Interviewer: The target is BAF nuclear assembly factor 1 from Osteoglossocephalai: MSSTSQKHKDFVAEPMGEKKVTALAGIGDALGKRLEDKGFDKAYVVLGQFLVLKKDEELFRDWLKDTCSANSKQQGDCYGCLREWCDSFL

The starting nanobody, numbered sequentially rather than by an antibody scheme, is: EVQLVESGGGQVETGGSLRLSCQASGSTFSVLFMAWFRQRPGKEREFVATITPVGGATTYGSSVKGRFTISRDNAKSTVYLQMNSLKPEDTAVYYCYAVDVLVESWGQGTQVTVSS

Predicted starting complex, target first:
Amino acid sequence: MSSTSQKHKDFVAEPMGEKKVTALAGIGDALGKRLEDKGFDKAYVVLGQFLVLKKDEELFRDWLKDTCSANSKQQGDCYGCLREWCDSFL
Amino acid sequence: EVQLVESGGGQVETGGSLRLSCQASGSTFSVLFMAWFRQRPGKEREFVATITPVGGATTYGSSVKGRFTISRDNAKSTVYLQMNSLKPEDTAVYYCYAVDVLVESWGQGTQVTVSS
Repeated sequence: MSSTSQKHKDFVAEPMGEKKVTALAGIGDALGKRLEDKGFDKAYVVLGQFLVLKKDEELFRDWLKDTCSANSKQQGDCYGCLREWCDSFL
Repeated sequence: EVQLVESGGGQVETGGSLRLSCQASGSTFSVLFMAWFRQRPGKEREFVATITPVGGATTYGSSVKGRFTISRDNAKSTVYLQMNSLKPEDTAVYYCYAVDVLVESWGQGTQVTVSS
């Protein structure tokens, strides 16, 4: 059974444009607010962070944990969402 | 495309400080995510620090947090790494790295040597 959410499928289906950070799988209102408070208000800013960490899963998951207190599932969901988006569009 | 040139490397004693600079040219600096990576002897290149293009949000590798500070000056198209409380294990070639959605570039690196 796929663990891919509808939020994930919606995000990876098109270029992200100016979507809010909360459009990313795993990032709800609470995490989104914490990310926004630290300058990560748009999904593309989080994408930039993902890219500058060389798409490294452990570094990116640790960053999410440290930055917005994401739990393991939220970390994995966001990572997978960005990884698949990059595979489709980059 | 963007070209990156690091400077400021050298030899320093344990506990000392150094400030690295990386000057960017060619592309629009203000939209670039900038980072420092390093390659210690016999090791793979590892993440040191990054700074976002807007807002200046910073992230650090666990081994350097509290000792290193990344900053940027968009008017000068330059990113800096202030390294304090240096240790022998900080000895490495330090690389400047820049990325946005379509651009990825590395500098040639600058050697930092911390003597015990």

Designer: Every structure and effect here comes from comparing computed models, and none is measured.

Interviewer: The first mutation is p.Glu104Tyr, in the binder's CDR3, where glutamate forms a salt bridge with the target's Lys54. What happens?

Designer: Predicted affinity is lower, so the starting design stays. Tyrosine finds no steady contact, and binder Thr59 loses its hydrogen bond to target Gln49. The lysine probably needs an opposite charge.

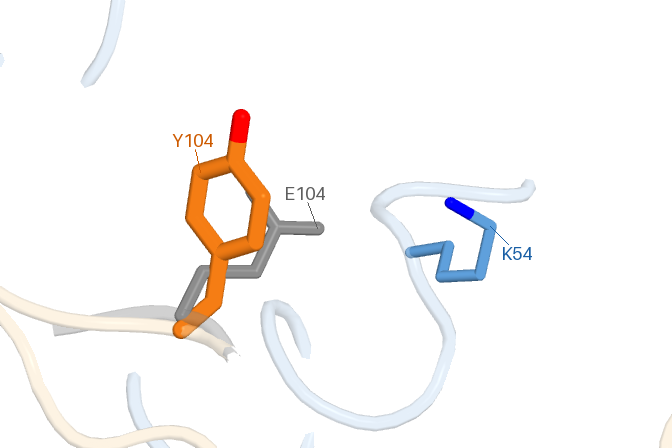
p.Glu104Tyr near target Lys54, with the old side chain gray, the new one orange and the target blue. Each close-up shows one of several predicted models, with close polar atoms joined by dashes; the text counts only contacts that most of the models share.

Interviewer: What about p.Thr28Asp + p.Val99Arg? Thr28 in CDR1 has no steady contact, while Val99 in CDR3 rests against the target's Leu51 and Val52.

Designer: The predicted effect is positive, making this the best design so far. Asp28 stays clear of the target, Arg99 keeps both contacts, and binder Val101 now reaches target Leu47, Leu51 and Leu90. Arginine's hydrocarbon stem may suit this nonpolar patch, but neither mutation alone can take the credit.

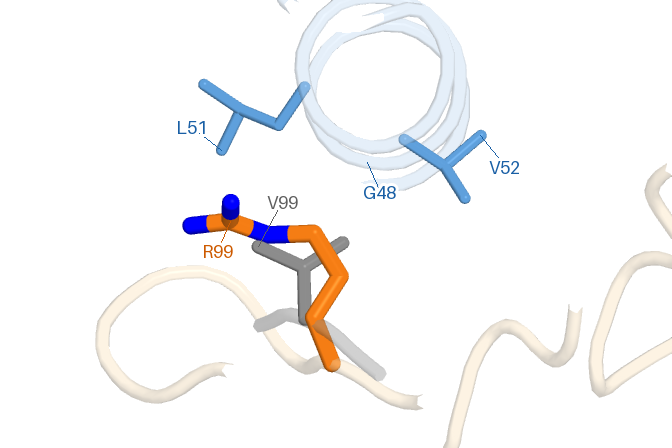
p.Val99Arg with target Gly48, Leu51 and Val52.

Interviewer: On that new background, how does p.Glu104Phe fare, replacing the partner of target Lys54?

Designer: Predicted affinity is much lower, and glutamate stays. Phenylalanine makes no lasting contact, and binder Val101 slips off target Leu51. Neither aromatic ring seems able to make up for the salt bridge.

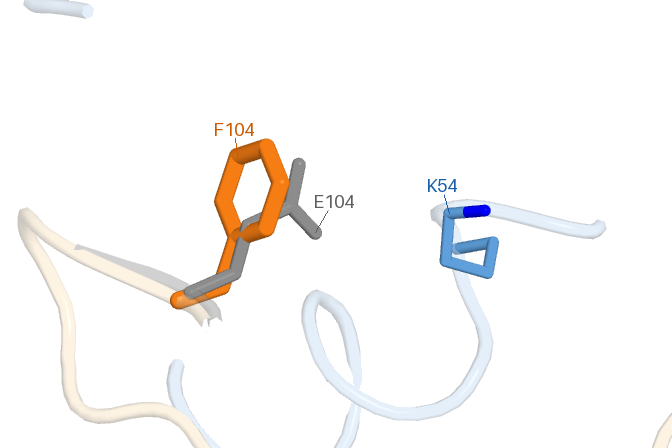
p.Glu104Phe near target Lys54.

Interviewer: And p.Arg99Gly, removing the side chain that lies against target Leu51 and Val52?

Designer: The predicted effect is negative, so arginine remains. Glycine holds neither residue, and binder Val101 again loses Leu51. This probably uncovers the nonpolar patch and may loosen the loop.

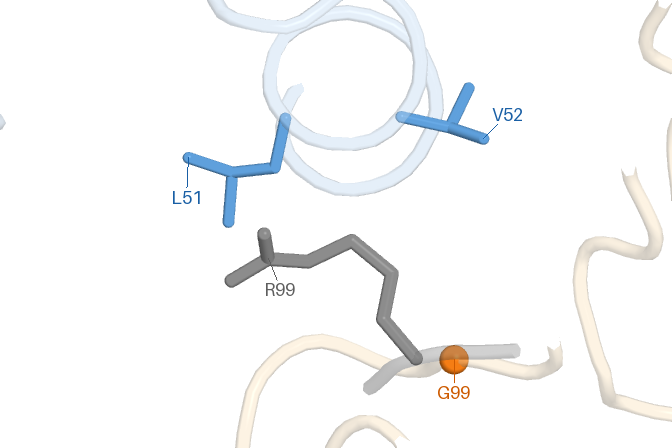
p.Arg99Gly with target Leu51 and Val52.

Interviewer: Next is p.Leu32Phe in CDR1. The leucine has no steady contact with the target.

Designer: Predicted affinity is much higher, and this becomes the best design so far. The contacts don't explain it: phenylalanine makes none either, and binder Val101 even loses target Leu51. The ring might brace the binder's own loops, but that is a guess.

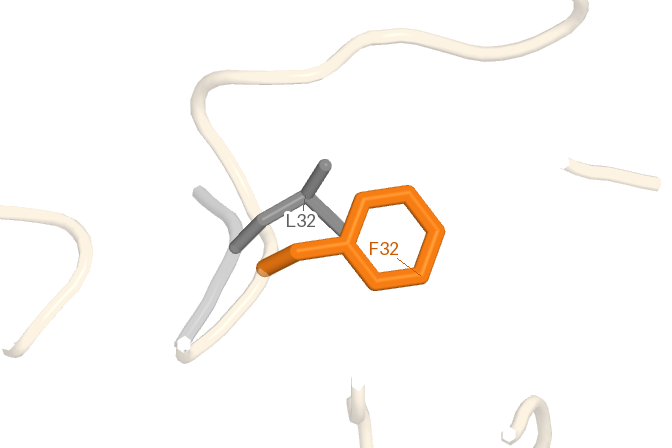
p.Leu32Phe, with no target residue close enough to draw.

Interviewer: Its neighbor Phe33 lies against the target's Val45, Gly48, Gln49 and Val52. What does p.Phe33Tyr do?

Designer: It has a strongly negative predicted effect and is dropped. Tyrosine keeps the other contacts but trades packing on Val45 for a hydrogen bond to its backbone. Burying a hydroxyl against this helix probably costs more than the bond repays.

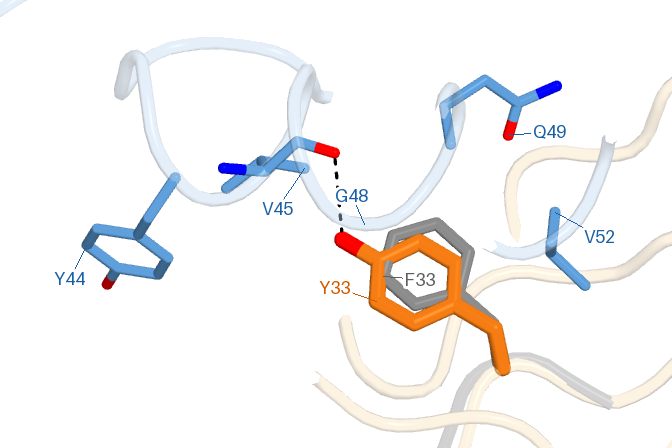
p.Phe33Tyr with target Tyr44, Val45, Gly48, Gln49 and Val52.

Interviewer: How about p.Leu102Gly in CDR3, where leucine only grazes the target's Leu90?

Designer: Predicted affinity is essentially unchanged, so the best design so far stands. Glycine loses that faint contact, which apparently contributes little.

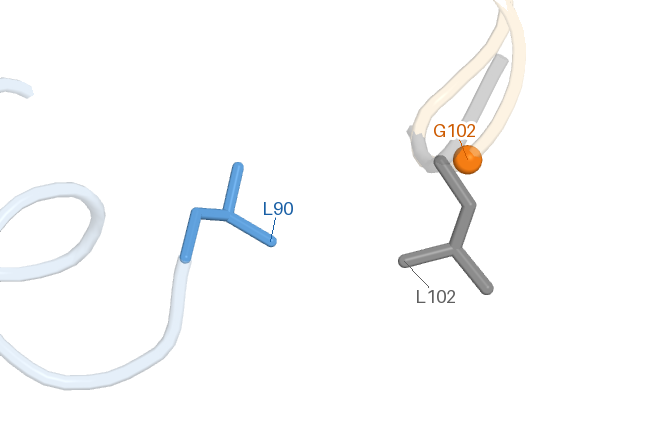
p.Leu102Gly near target Leu90.

Interviewer: In CDR2, Thr59 hydrogen-bonds to the target's Gln49 and touches Trp63. What comes of p.Thr59Phe?

Designer: The predicted effect is positive, and we carry it forward as the best design so far. The hydrogen bond goes, but the ring settles against target Leu53, Asp62 and Trp63. Covering more of this largely nonpolar surface seems to outweigh the lost bond.

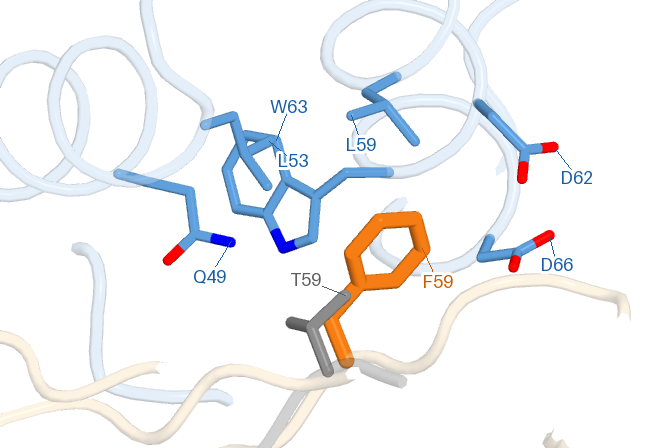
p.Thr59Phe with target Gln49, Leu53, Leu59, Asp62, Trp63 and Asp66.

Interviewer: Then p.Arg99Tyr, where arginine spans target Leu51 and Val52?

Designer: Predicted affinity is far lower, so arginine stays. Tyrosine retains only Leu51, and binder Val101 loses target Leu47 and Leu90. A broad, rigid ring may push the loop out of place.

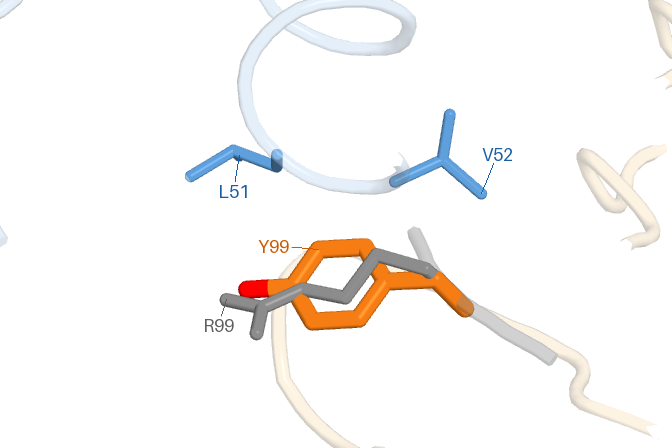
p.Arg99Tyr with target Leu51 and Val52.

Interviewer: What about p.Phe33Leu, replacing the ring that covers target Val45, Gly48, Gln49 and Val52?

Designer: Here the predicted effect is negative, and phenylalanine is kept. Leucine reaches just Gly48 and Val52. Together with the tyrosine result, this suggests the site favors a full ring without a polar tip.

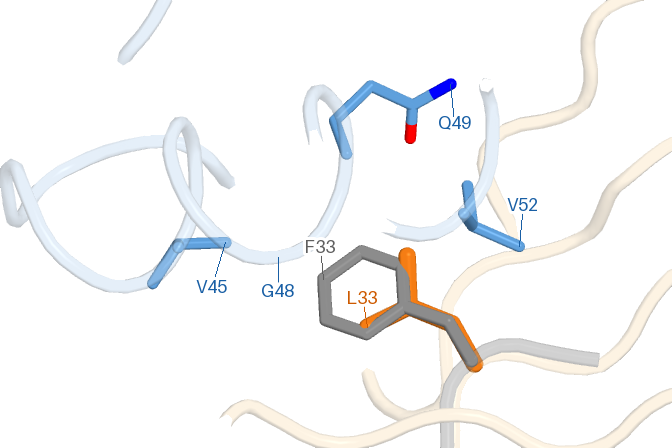
p.Phe33Leu with target Val45, Gly48, Gln49 and Val52.

Interviewer: Thr52 in the binder's CDR2 sits against Phe40 in a target loop. How does p.Thr52Tyr do?

Designer: It gives much lower predicted affinity and is set aside. Tyrosine touches target Gly39, Phe40 and Val45 and hydrogen-bonds to the Gly39 backbone. Binder Phe33 gains target Phe40, while binder Val101 loses target Leu90. Despite the added contacts, the bulk may shift the binder into a poorer fit.

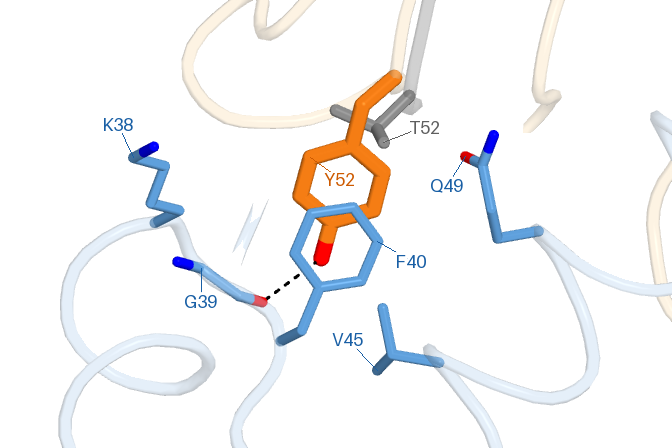
p.Thr52Tyr with target Lys38, Gly39, Phe40, Val45 and Gln49.

Interviewer: Ala57, also in CDR2, touches the same target Phe40. And p.Ala57Pro?

Designer: The predicted effect is neutral, so alanine remains. Proline keeps Phe40 and adds target Lys38. Either compact side chain seems to fit.

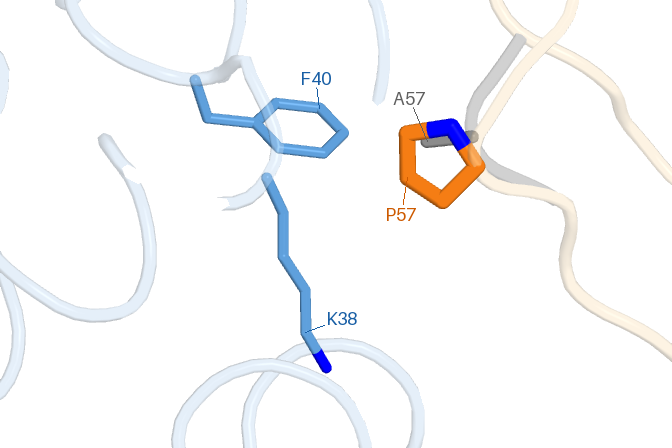
p.Ala57Pro with target Lys38 and Phe40.

Interviewer: What does p.Leu102Val do, given leucine's glancing contact with target Leu90?

Designer: Predicted affinity hardly moves, and leucine stays. Valine has no steady contact, again suggesting that little depends on this side chain.

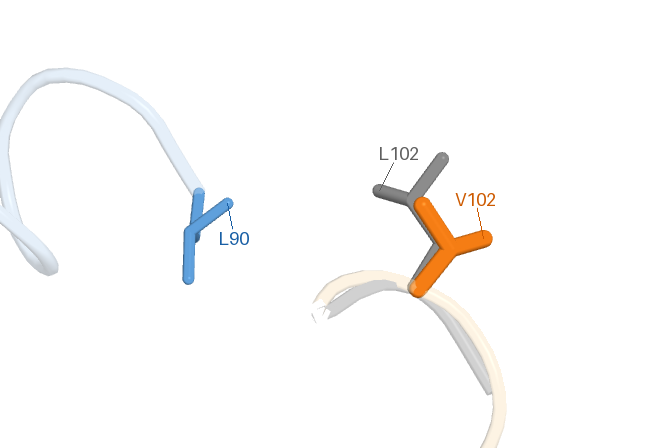
p.Leu102Val near target Leu90.

Interviewer: Next door, Val101 meets the target's Leu47 and Leu90. What about p.Val101Thr?

Designer: There is no clear predicted effect, and valine is retained. Threonine holds Leu90 but loses Leu47. Its similar shape may be enough here.

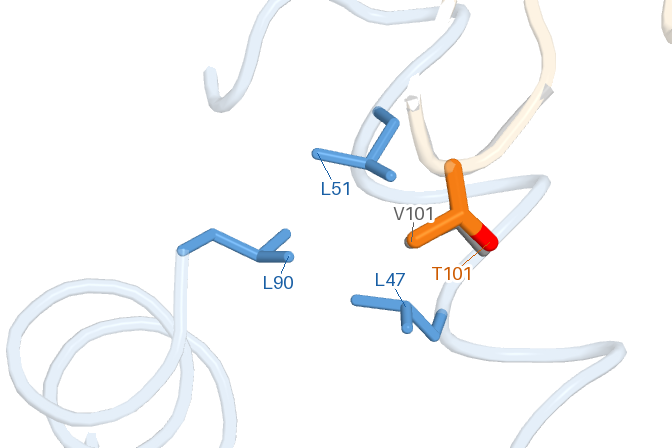
p.Val101Thr with target Leu47, Leu51 and Leu90.

Interviewer: Now p.Tyr97Lys + p.Arg99Ser in CDR3. Tyr97 lies against target Val52 and Lys54, and Arg99 against Leu51 and Val52.

Designer: Predicted affinity is lower, so neither is adopted. Lys97 gives up its packing for a hydrogen bond to the Val52 backbone, Ser99 touches only Val52, and binder Glu104 loses its salt bridge to Lys54. Reduced packing or a positive charge near that lysine could be responsible, but the mutations can't be separated.

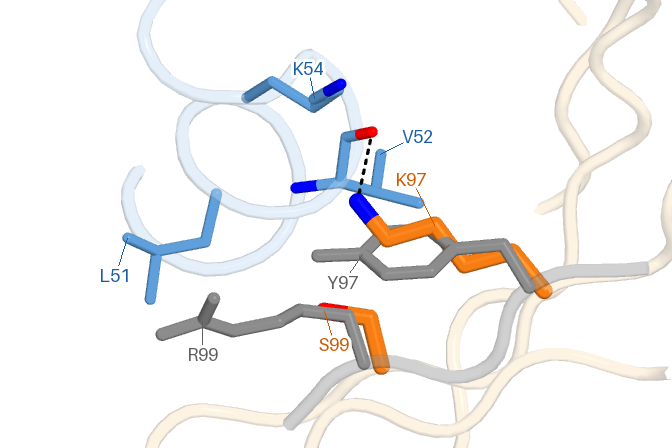
p.Tyr97Lys + p.Arg99Ser with target Leu51, Val52 and Lys54.

Interviewer: And p.Leu102Ile, where leucine brushes target Leu90?

Designer: The predicted effect is negligible, leaving the best design so far in place. Like glycine and valine, isoleucine makes no lasting contact, so the position looks tolerant.

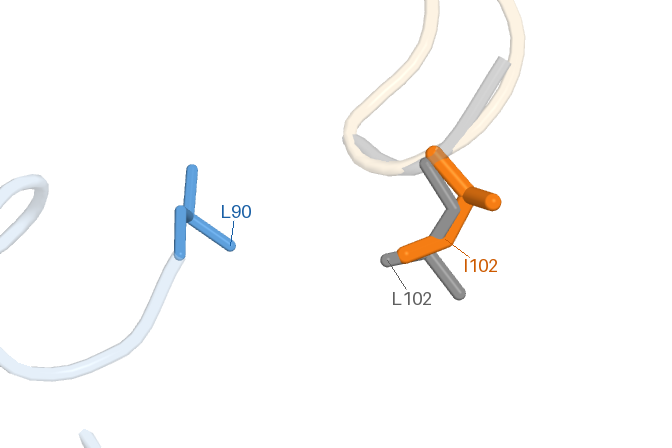
p.Leu102Ile near target Leu90.

Interviewer: How does p.Arg99Lys fare at the contact with target Leu51 and Val52?

Designer: Predicted affinity is about the same, and arginine stays. Lysine preserves both contacts, suggesting that the long, flexible stem or positive charge they share matters more than the exact end group.

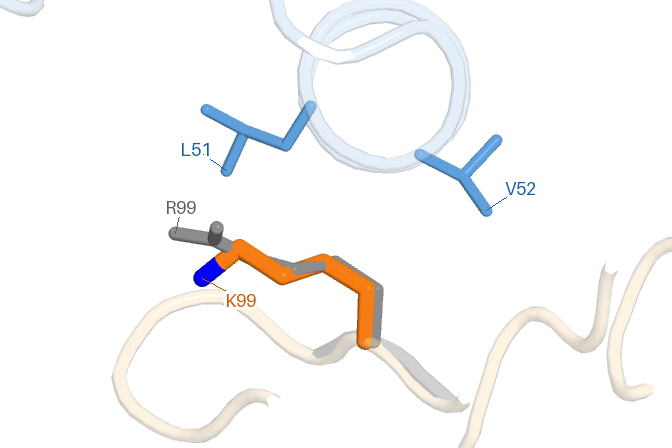
p.Arg99Lys with target Leu51 and Val52.

Interviewer: Which design is best overall?

Designer: The one carrying p.Thr28Asp + p.Leu32Phe + p.Thr59Phe + p.Val99Arg. Its predicted affinity is much higher than the starting design's, and its interface is modelled with confidence. The sequence is: EVQLVESGGGQVETGGSLRLSCQASGSDFSVFFMAWFRQRPGKEREFVATITPVGGATFYGSSVKGRFTISRDNAKSTVYLQMNSLKPEDTAVYYCYARDVLVESWGQGTQVTVSS

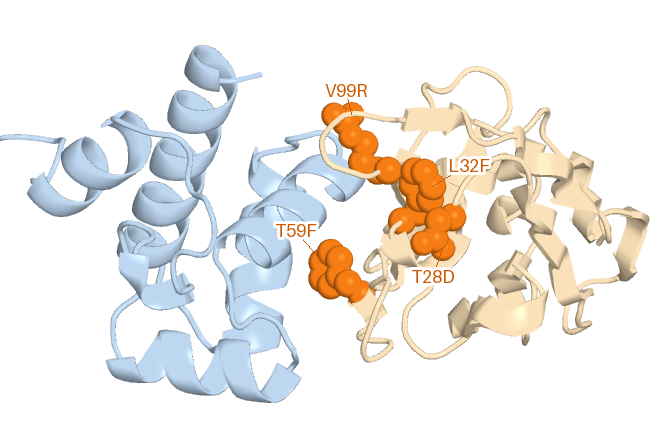
The final complex, with the target pale blue, the binder pale orange and the mutated side chains as orange spheres.

Interviewer: What does this target want from a binder?

Designer: The predictions favor nonpolar cover for its helices, with a charge pair alongside. That means phenylalanine at binder position 33 over target Val45, Gly48, Gln49 and Val52, and at 59 against target Leu53 and Trp63. Arginine or lysine suits binder position 99 across target Leu51 and Val52, and glutamate at 104 pairs with target Lys54. Phenylalanine is also favored at binder position 32, though it makes no steady target contact.

In the final model, binder Phe37, Tyr97 and Trp106 also flank target Lys54, binder Phe47 meets target Leu53 and Leu59, and binder Lys65 pairs with target Asp66, though no design isolates their contributions. Binder positions 57, 101 and 102 tolerate the substitutions tried.

The predictions argue against tyrosine or leucine at binder position 33, a bulky ring at 52, glycine or tyrosine at 99, and an aromatic in place of the charge at 104. They favor a close fit over added hydrogen bonds.